# Mutating a minibinder against a TlpA family protein disulfide reductase

A tryptophan lying just ahead of a pair of cysteines marks the binding site on this TlpA family protein disulfide reductase from Actinomycetota. The starting design was a 75-residue minibinder that met the site with two helices and their connecting loop. All structures and binding effects described here were computed from modelled interfaces, and none was measured.

Target sequence: MLKRSLILLFVLAACAGPAADAGDPSGAVRGDLPQISFEEFEAILTGLEKPAVVNVWASWCIPCRAEAPLLNAAFERYGDQVVFIGVDVQDTQAGAREFLDEFGLPFVHYFDPNRDIANKLGGFGVPNTFFFAPGGELINSHLGILDERTLALNIDELLNLSP

Starting binder sequence: DLILIIEIIINIKKIKKLKRQYKNFVRQYEEQERKTGQKMSKKQRRHMEQQYREKKLAYIIEIILDIIEIILLLA

Co-folded model of the target and the binder:
Amino acid sequence: MLKRSLILLFVLAACAGPAADAGDPSGAVRGDLPQISFEEFEAILTGLEKPAVVNVWASWCIPCRAEAPLLNAAFERYGDQVVFIGVDVQDTQAGAREFLDEFGLPFVHYFDPNRDIANKLGGFGVPNTFFFAPGGELINSHLGILDERTLALNIDELLNLSP
Amino acid sequence: DLILIIEIIINIKKIKKLKRQYKNFVRQYEEQERKTGQKMSKKQRRHMEQQYREKKLAYIIEIILDIIEIILLLA
């Protein structure tokens, strides 16, 4: 599936840009999470050929820290079949970078300090997890901390909708 | 009208669900604080409470608008 890697590159290229390093001589900007509009975020979801798991989190969110190892394991297991996206809300860039340095989560994370994206997804508080079919239809959401069984059941449902 | 009454009932149910979700978030935070020894700051706790109040108010406003519309239909 050669197009799998190209699709991910197109998505990341829209967010990261090919010359992101050229505008800032310090290393701090390279660690910053990209910030996009909800319209750009929605376009990303509608363009996906795979299902997506969108996790809304914050670095100060204690339950988010507790579930982070579960999200890492799920990305390792399902990352070839499911697109994982983080949305960091009500946070600072420094806080978000420290969280990701501590926990990994090696998928794209968008900076959403005012909840412009998260509010339009729906839900309440943090953590929230949203499960999208290919093409961006919301199938289910989970408000609060995930456990392994709940995450696996939701991902299995998404994979059954992906012929 | 019957449709407006149904919308009011739906919004009341949404408020009850939101209240349950908020209580569950507080319980999850307290449990994790106890397990880890880490505490959420007062500012962050206030932000979560404000988000709850704002969502609840939005549902209340919808109920008020539906009630006003029913009163106008009776005139």

The site included the target's W60, the helical patch of I62, P63 and A66, the loop from G123 to P127, and the L143–I145 segment. At this site, numbers below 60 denote binder residues and the rest denote target residues. Each round mutated the baseline, the best design so far, and was compared with it.

## Round 1

E33D/Q44N shortened two side chains: E33 in helix 1, which grazed the target's I62, and Q44 in helix 2, which rested on W60. The variant was predicted to bind worse. It could not be placed reliably on the target, so lost reach is only a possible explanation.

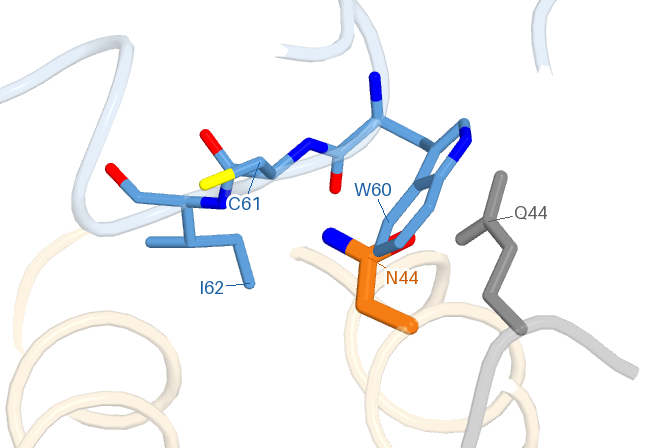
Q44N overlaid on the baseline pose near W60, C61 and I62, with the old side chain gray, the new one orange and target residues blue. Here and below, any dashes link polar atoms that lie close in one sampled model; the text follows the consensus of the predictions, so the two can differ.

## Round 2

L18P/K39E/Q44R/K55P replaced two residues lying against the target's F124 (L18 and K55, which also hydrogen-bonded to the G123 backbone), loop residue K39 near I62, and Q44 on W60. Together they were predicted to diminish binding sharply. No dependable pose emerged, perhaps because a proline in each helix disrupted the fold.

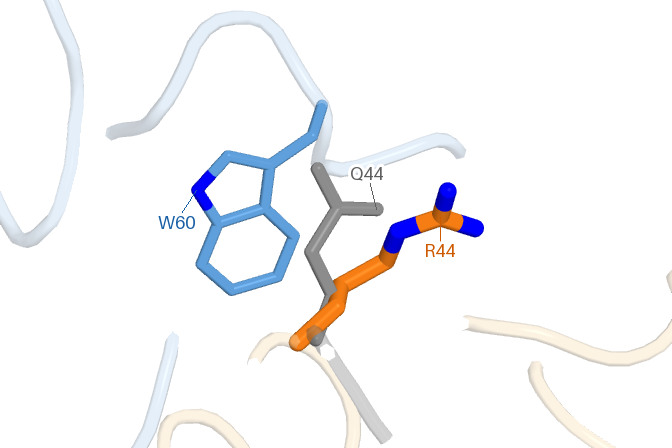
Q44R overlaid on the baseline pose beside the target's W60.

## Round 3

Q32M/K39Y/H47F/Y52F made four positions more hydrophobic. Q32 in helix 1 had contacted P63 and A66, K39 and H47 had brushed I62 and Q90 respectively, and Y52 had no consistent partner. The result was expected to be a weaker binder. Its placement was uncertain, leaving no contacts to explain the decline.

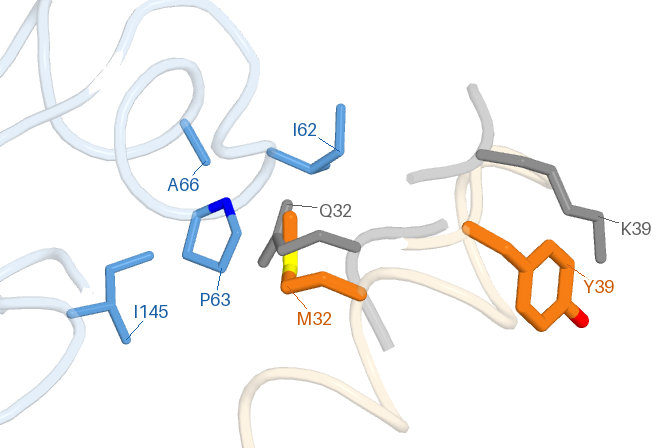
Q32M/K39Y near the target's I62, P63, A66 and I145.

## Round 4

Y22L/Q28H altered helix 1, where Y22 lay on the target's F124 and Q28 touched G144 and I145, hydrogen-bonding to the latter's backbone. This design was predicted to bind much worse. Its pose was unresolved, but histidine may have been unable to reproduce the glutamine's hydrogen bond.

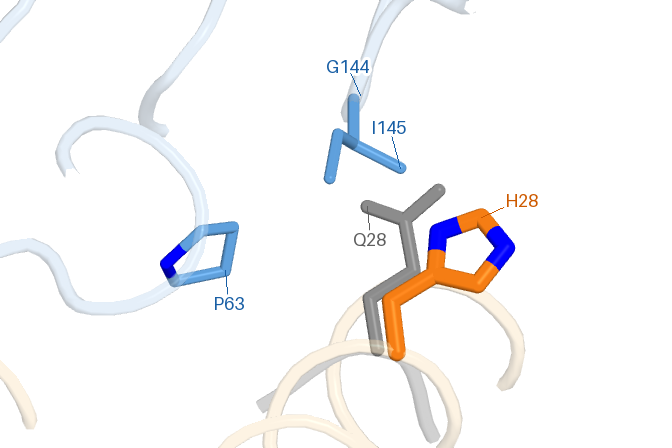
Q28H overlaid on the baseline pose near the target's P63, G144 and I145.

## Round 5

Y22K/Q38H replaced the same tyrosine on F124 and a loop glutamine at the fringe of the target's I62 and R65. The pair was predicted to diminish binding. No trustworthy pose was obtained, although lysine plausibly made a poorer partner for F124 than an aromatic ring did.

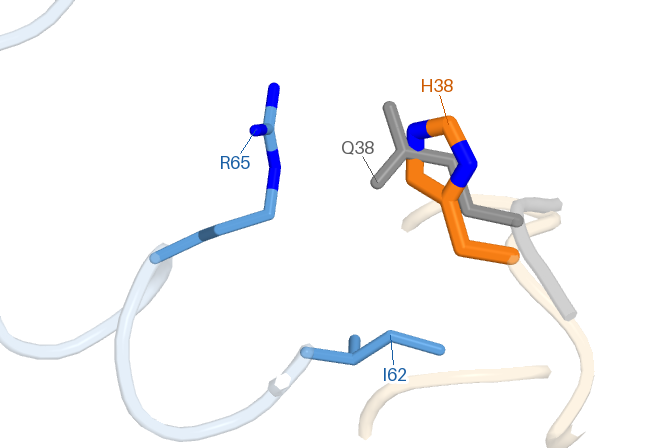
Q38H overlaid on the baseline pose beside the target's I62 and R65.

## Round 6

F25L/Q51Y changed F25 in helix 1, which covered the target's F124–P127, L143 and G144, and Q51 in helix 2, which contacted R115 and F124 and hydrogen-bonded to the G125 backbone. The variant was predicted to bind about as well as the baseline, which was retained. L25 only skimmed its neighbors and K55 left F124, while Y51 lost the hydrogen bond but lay against Q90, R115 and F124. The added ring may have offset the removed one.

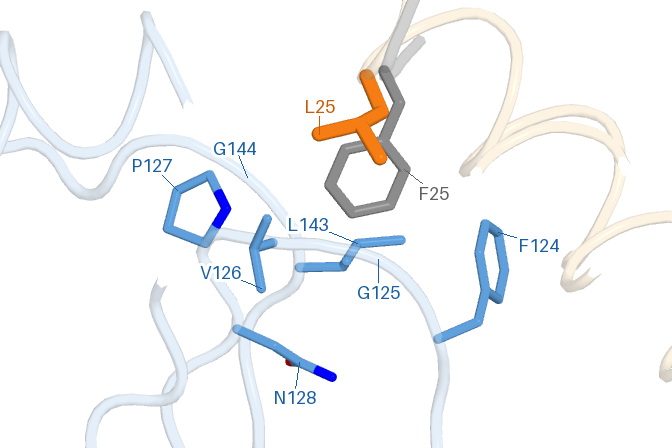
F25L among the target's F124–N128, L143 and G144.

## Round 7

Q32K/Q38R put positive charges in place of glutamines, one on the target's P63 and A66 and one near I62 and R65. The product was expected to be a far weaker binder. It had no reliable pose, but a largely nonpolar patch bordered by an arginine would probably disfavor both charges.

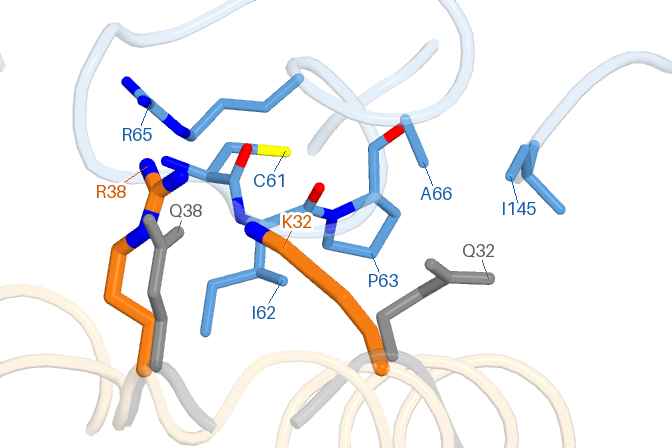
Q32K/Q38R overlaid on the baseline pose near the target's I62, P63, R65 and A66.

## Round 8

Q32F/H47Y replaced the glutamine on P63 and A66 and the helix 2 histidine that grazed Q90. These mutations were predicted to boost binding greatly, and the design became the baseline.

F32 spanned the target's I62, P63, A66 and I145, and Y47 lay against W60 and Q90. M40 gained contact with P63, while Q44 reached C61 and hydrogen-bonded to the I62 backbone. Q28 lost its packing against I145, as did K55 against F124. The two rings probably buried more nonpolar surface on either side of the cysteine region, though their separate shares were unknown.

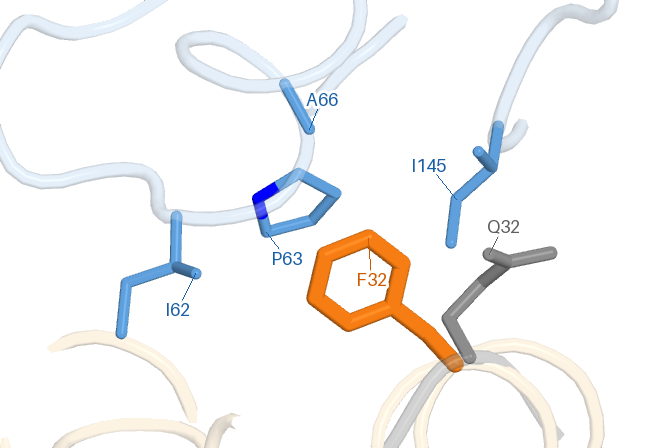
Q32F against the target's I62, P63, A66 and I145, with the old binder overlaid on the new pose.

## Round 9

L18V/Q28N/Y29H/Y47F trimmed four side chains. L18 had touched F124, Q28 and Y29 had hydrogen-bonded to the backbones of I145 and V126 respectively, and Y47 had rested on W60 and Q90. The combination was predicted to bind far worse. No convincing pose remained, and the loss could not be assigned to any one mutation.

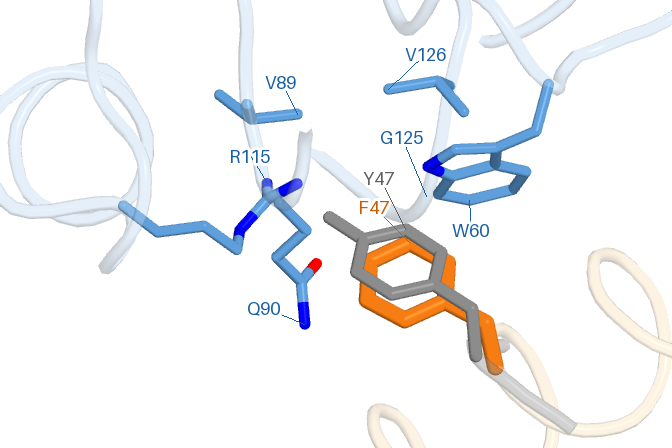
Y47F near the target's W60, V89, Q90 and R115.

## Round 10

M40L/K43A changed the loop methionine on the target's P63 and a helix 2 lysine on W60. This variant was expected to be a weaker binder. Both new residues kept those partners. S41 and Q44 gained hydrogen bonds to the W60 and V126 backbones respectively, and Y47 reached V89, but K55 lost its bond to G123. These mixed changes offered no clear explanation.

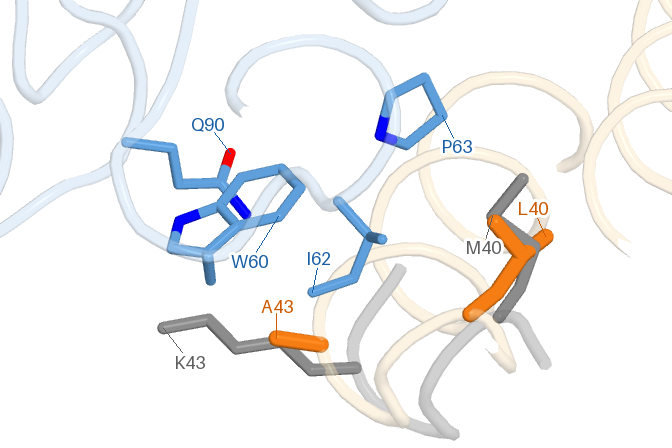
M40L/K43A beside the target's W60, I62 and P63.

## Round 11

F25Y/Y29F/Q51N/K55Q changed four residues along the target's G123–P127 loop. F25 had covered much of it, while Y29, Q51 and K55 had hydrogen-bonded to the backbones of V126, G125 and G123 respectively. The set was predicted to boost binding and was carried forward as the baseline.

Y25 stayed on F124, G125, L143 and G144 and added hydrogen bonds to N128 and the G125 backbone. F29 shifted to I145, and Q44 now bonded to the V126 backbone. N51 bonded to Q90 and the F124 backbone, and Q55 bonded to N119 as well as G123. The richer polar network probably helped, but no mutation was tested alone.

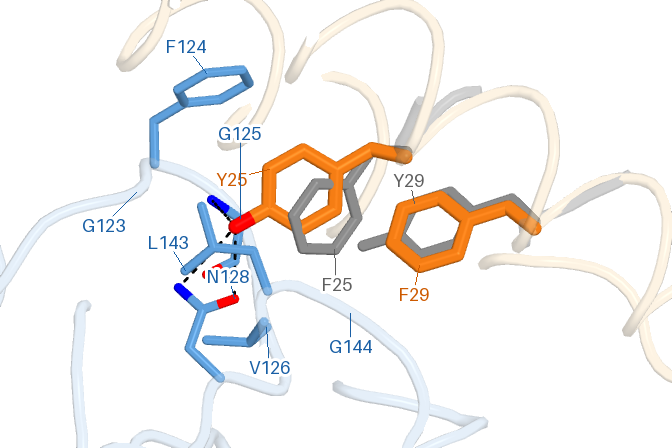
F25Y/Y29F near the target's F124, G125, V126, N128, L143 and G144.

## Round 12

Q28R/Q55R replaced two glutamines, with Q28 hydrogen-bonded to the target's L143 and I145 backbones and Q55 to N119 and the G123 backbone. The design was predicted to bind much worse. R28 and R55 touched H142 and G122 respectively and kept only the bonds to L143 and G123. Y25 traded its G125 and N128 bonds for others, and F29 left I145. Arginine apparently could not stand in for an amide, which both donates and accepts hydrogen bonds.

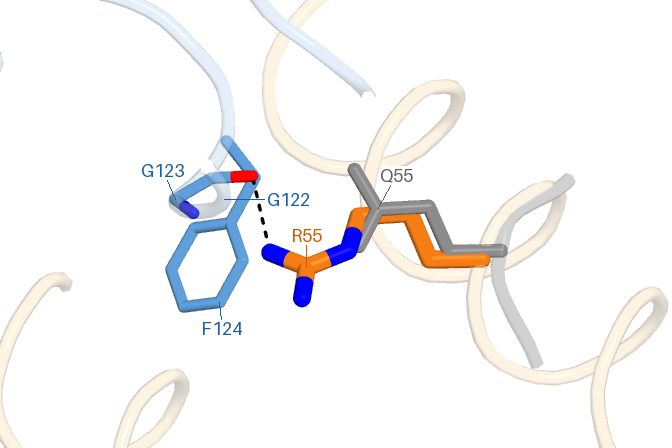
Q55R beside the target's G122, G123 and F124, with the old binder overlaid on the new pose.

## Round 13

L18Y/Q44M enlarged the leucine on the target's F124 and replaced the glutamine that touched W60, C61 and P63 and bonded to the I62 and V126 backbones. A large drop in binding was predicted. Both new residues kept the packing contacts, but M44 made neither hydrogen bond, and Y25 and Q55 lost theirs to G125 and G123. Leaving backbone groups unpaired was the likely cost.

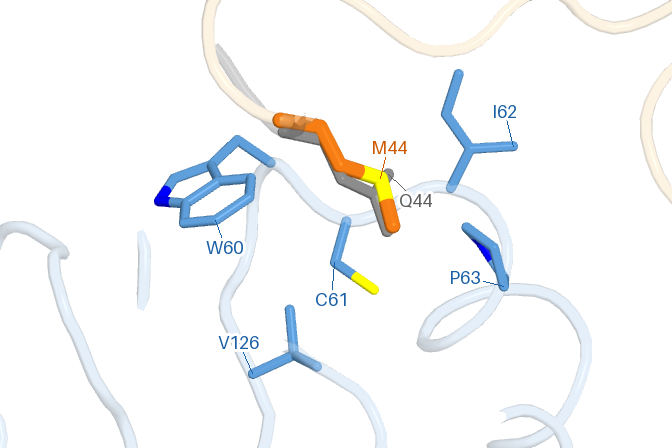
Q44M among the target's W60, C61, I62, P63 and V126.

## Round 14

F32L/Q44S shrank both the ring spanning the target's I62, P63, A66 and I145 and the glutamine bridging I62 and V126. The variant was expected to be a much weaker binder. Its pose was uncertain, but leucine may have covered too little of the patch, and serine was probably too short to bridge the backbones.

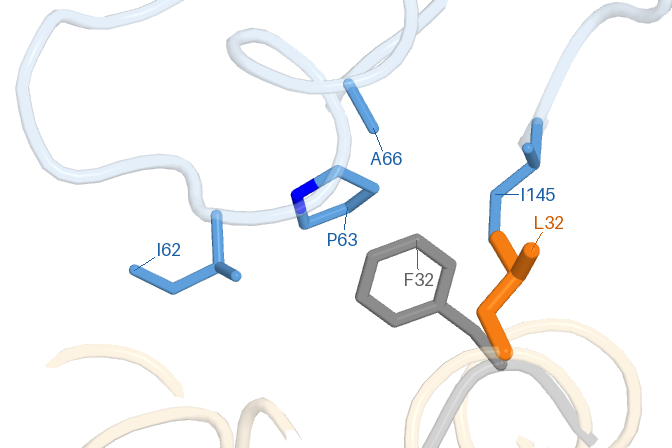
F32L overlaid on the baseline pose near the target's I62, P63, A66 and I145.

## Round 15

Y25F/F29K/F32L/Q44P removed the hydroxyl that bonded to the target's G125 and N128, two rings touching I145, and the bridging amide of Q44. These changes were predicted to diminish binding severely. No credible pose was found, plausibly because polar and nonpolar contacts were removed together while a proline entered helix 2.

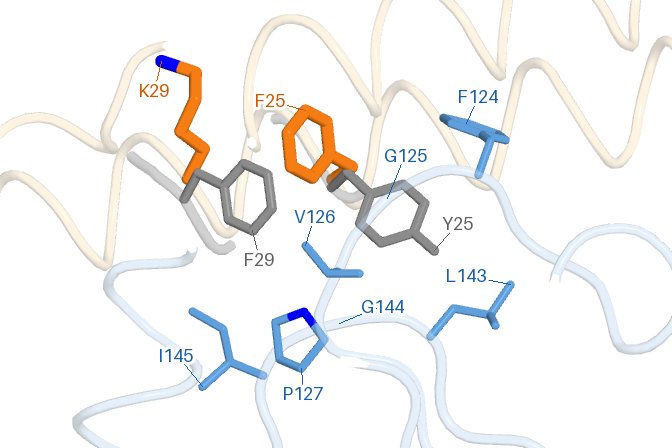
Y25F/F29K overlaid on the baseline pose near the target's F124–P127 and L143–I145.

## Round 16

K43W/Y47L changed two helix 2 residues on the target's W60, of which Y47 also touched Q90. The design was predicted to bind worse. W43 and L47 kept those partners, but Y25 exchanged its G125 and N128 bonds for backbone bonds to F124, V126 and P127. A ring at 43 may not have made up for losing one at 47, though the contacts did not settle this.

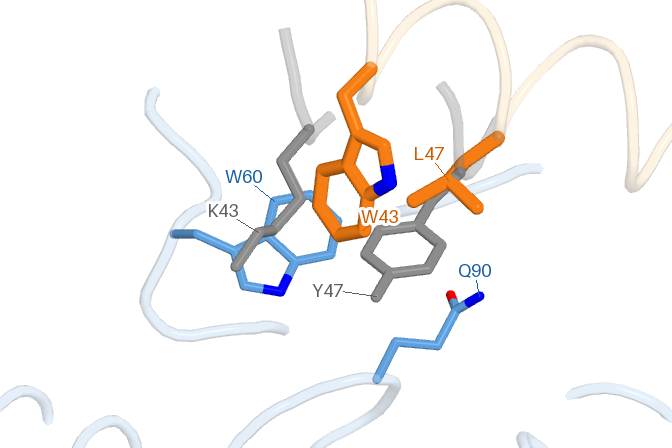
K43W/Y47L beside the target's W60 and Q90.

## Round 17

Y22R/Q28L replaced the tyrosine on the target's F124 and the glutamine bonded to the L143 and I145 backbones. The result was expected to be a far weaker binder. R22 still touched F124, but L28 merely brushed L143. Y25 lost its G125 and N128 bonds while gaining one to V126, and N51 lost its bond to F124. Leucine's inability to pair with exposed backbone probably contributed.

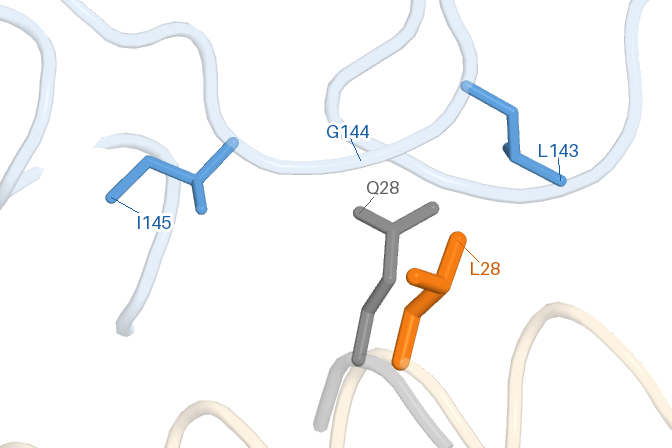
Q28L beside the target's L143, G144 and I145.

## Round 18

F29Y/F32M changed two helix 1 phenylalanines, both touching the target's I145, with F32 also covering I62, P63 and A66. The variant was predicted to bind far worse. Y29 touched G144 and bonded to the V126 backbone, M32 kept only I145, and Q28 lost its bond to L143. A new salt bridge from the binder's D66 to the target's R4 did not compensate. Because tyrosine at 29 had been tolerated in round 8, uncovering the helical patch was the likelier cause.

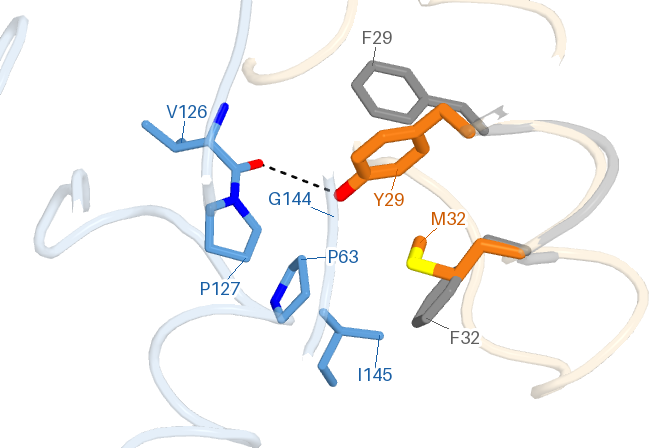
F29Y/F32M near the target's P63, V126, G144 and I145, with the old binder overlaid on the new pose.

## What the predictions favor

The best design came from round 11 and carried F25Y/Y29F/Q32F/H47Y/Q51N/K55Q. It was predicted to bind far better than the starting design, and its interface was modelled with confidence.

Final binder sequence: DLILIIEIIINIKKIKKLKRQYKNYVRQFEEFERKTGQKMSKKQRRYMEQNYREQKLAYIIEIILDIIEIILLLA

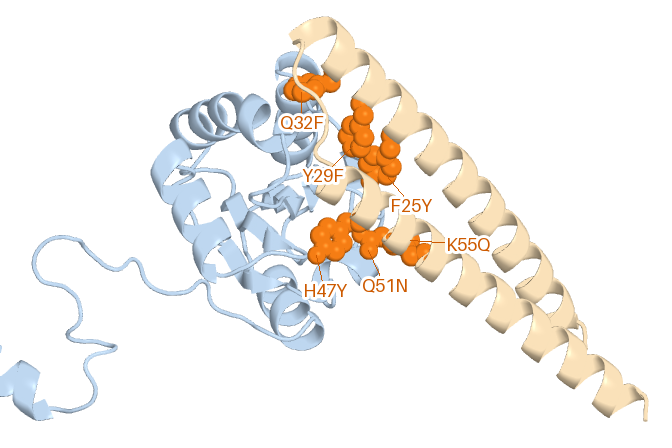
The final complex, with the target pale blue, the binder pale orange and side chains that differ from the start shown as orange spheres.

The predictions favor aromatic rings over this target's nonpolar surfaces: phenylalanine at binder position 32 across I62, P63, A66 and I145, tyrosine at 47 against W60, and a ring at 29 near I145. The target's F124 is best served, among the residues tried, by L18 and Y22.

They also favor neutral hydrogen-bonding side chains along the exposed backbone. Q28 pairs with L143 and I145, and Q44 bridges I62 and V126; every variant replacing either was predicted to bind worse. Y25, N51 and Q55 extend this network along the F124 loop and to Q90, N119 and N128.

Because mutations always came in groups, these preferences are inferences. The predictions argue against prolines in the helices, smaller or charged residues at 32, loss of the tyrosine at 47, and shorter, nonpolar or positively charged substitutes for the glutamines at 28 and 44.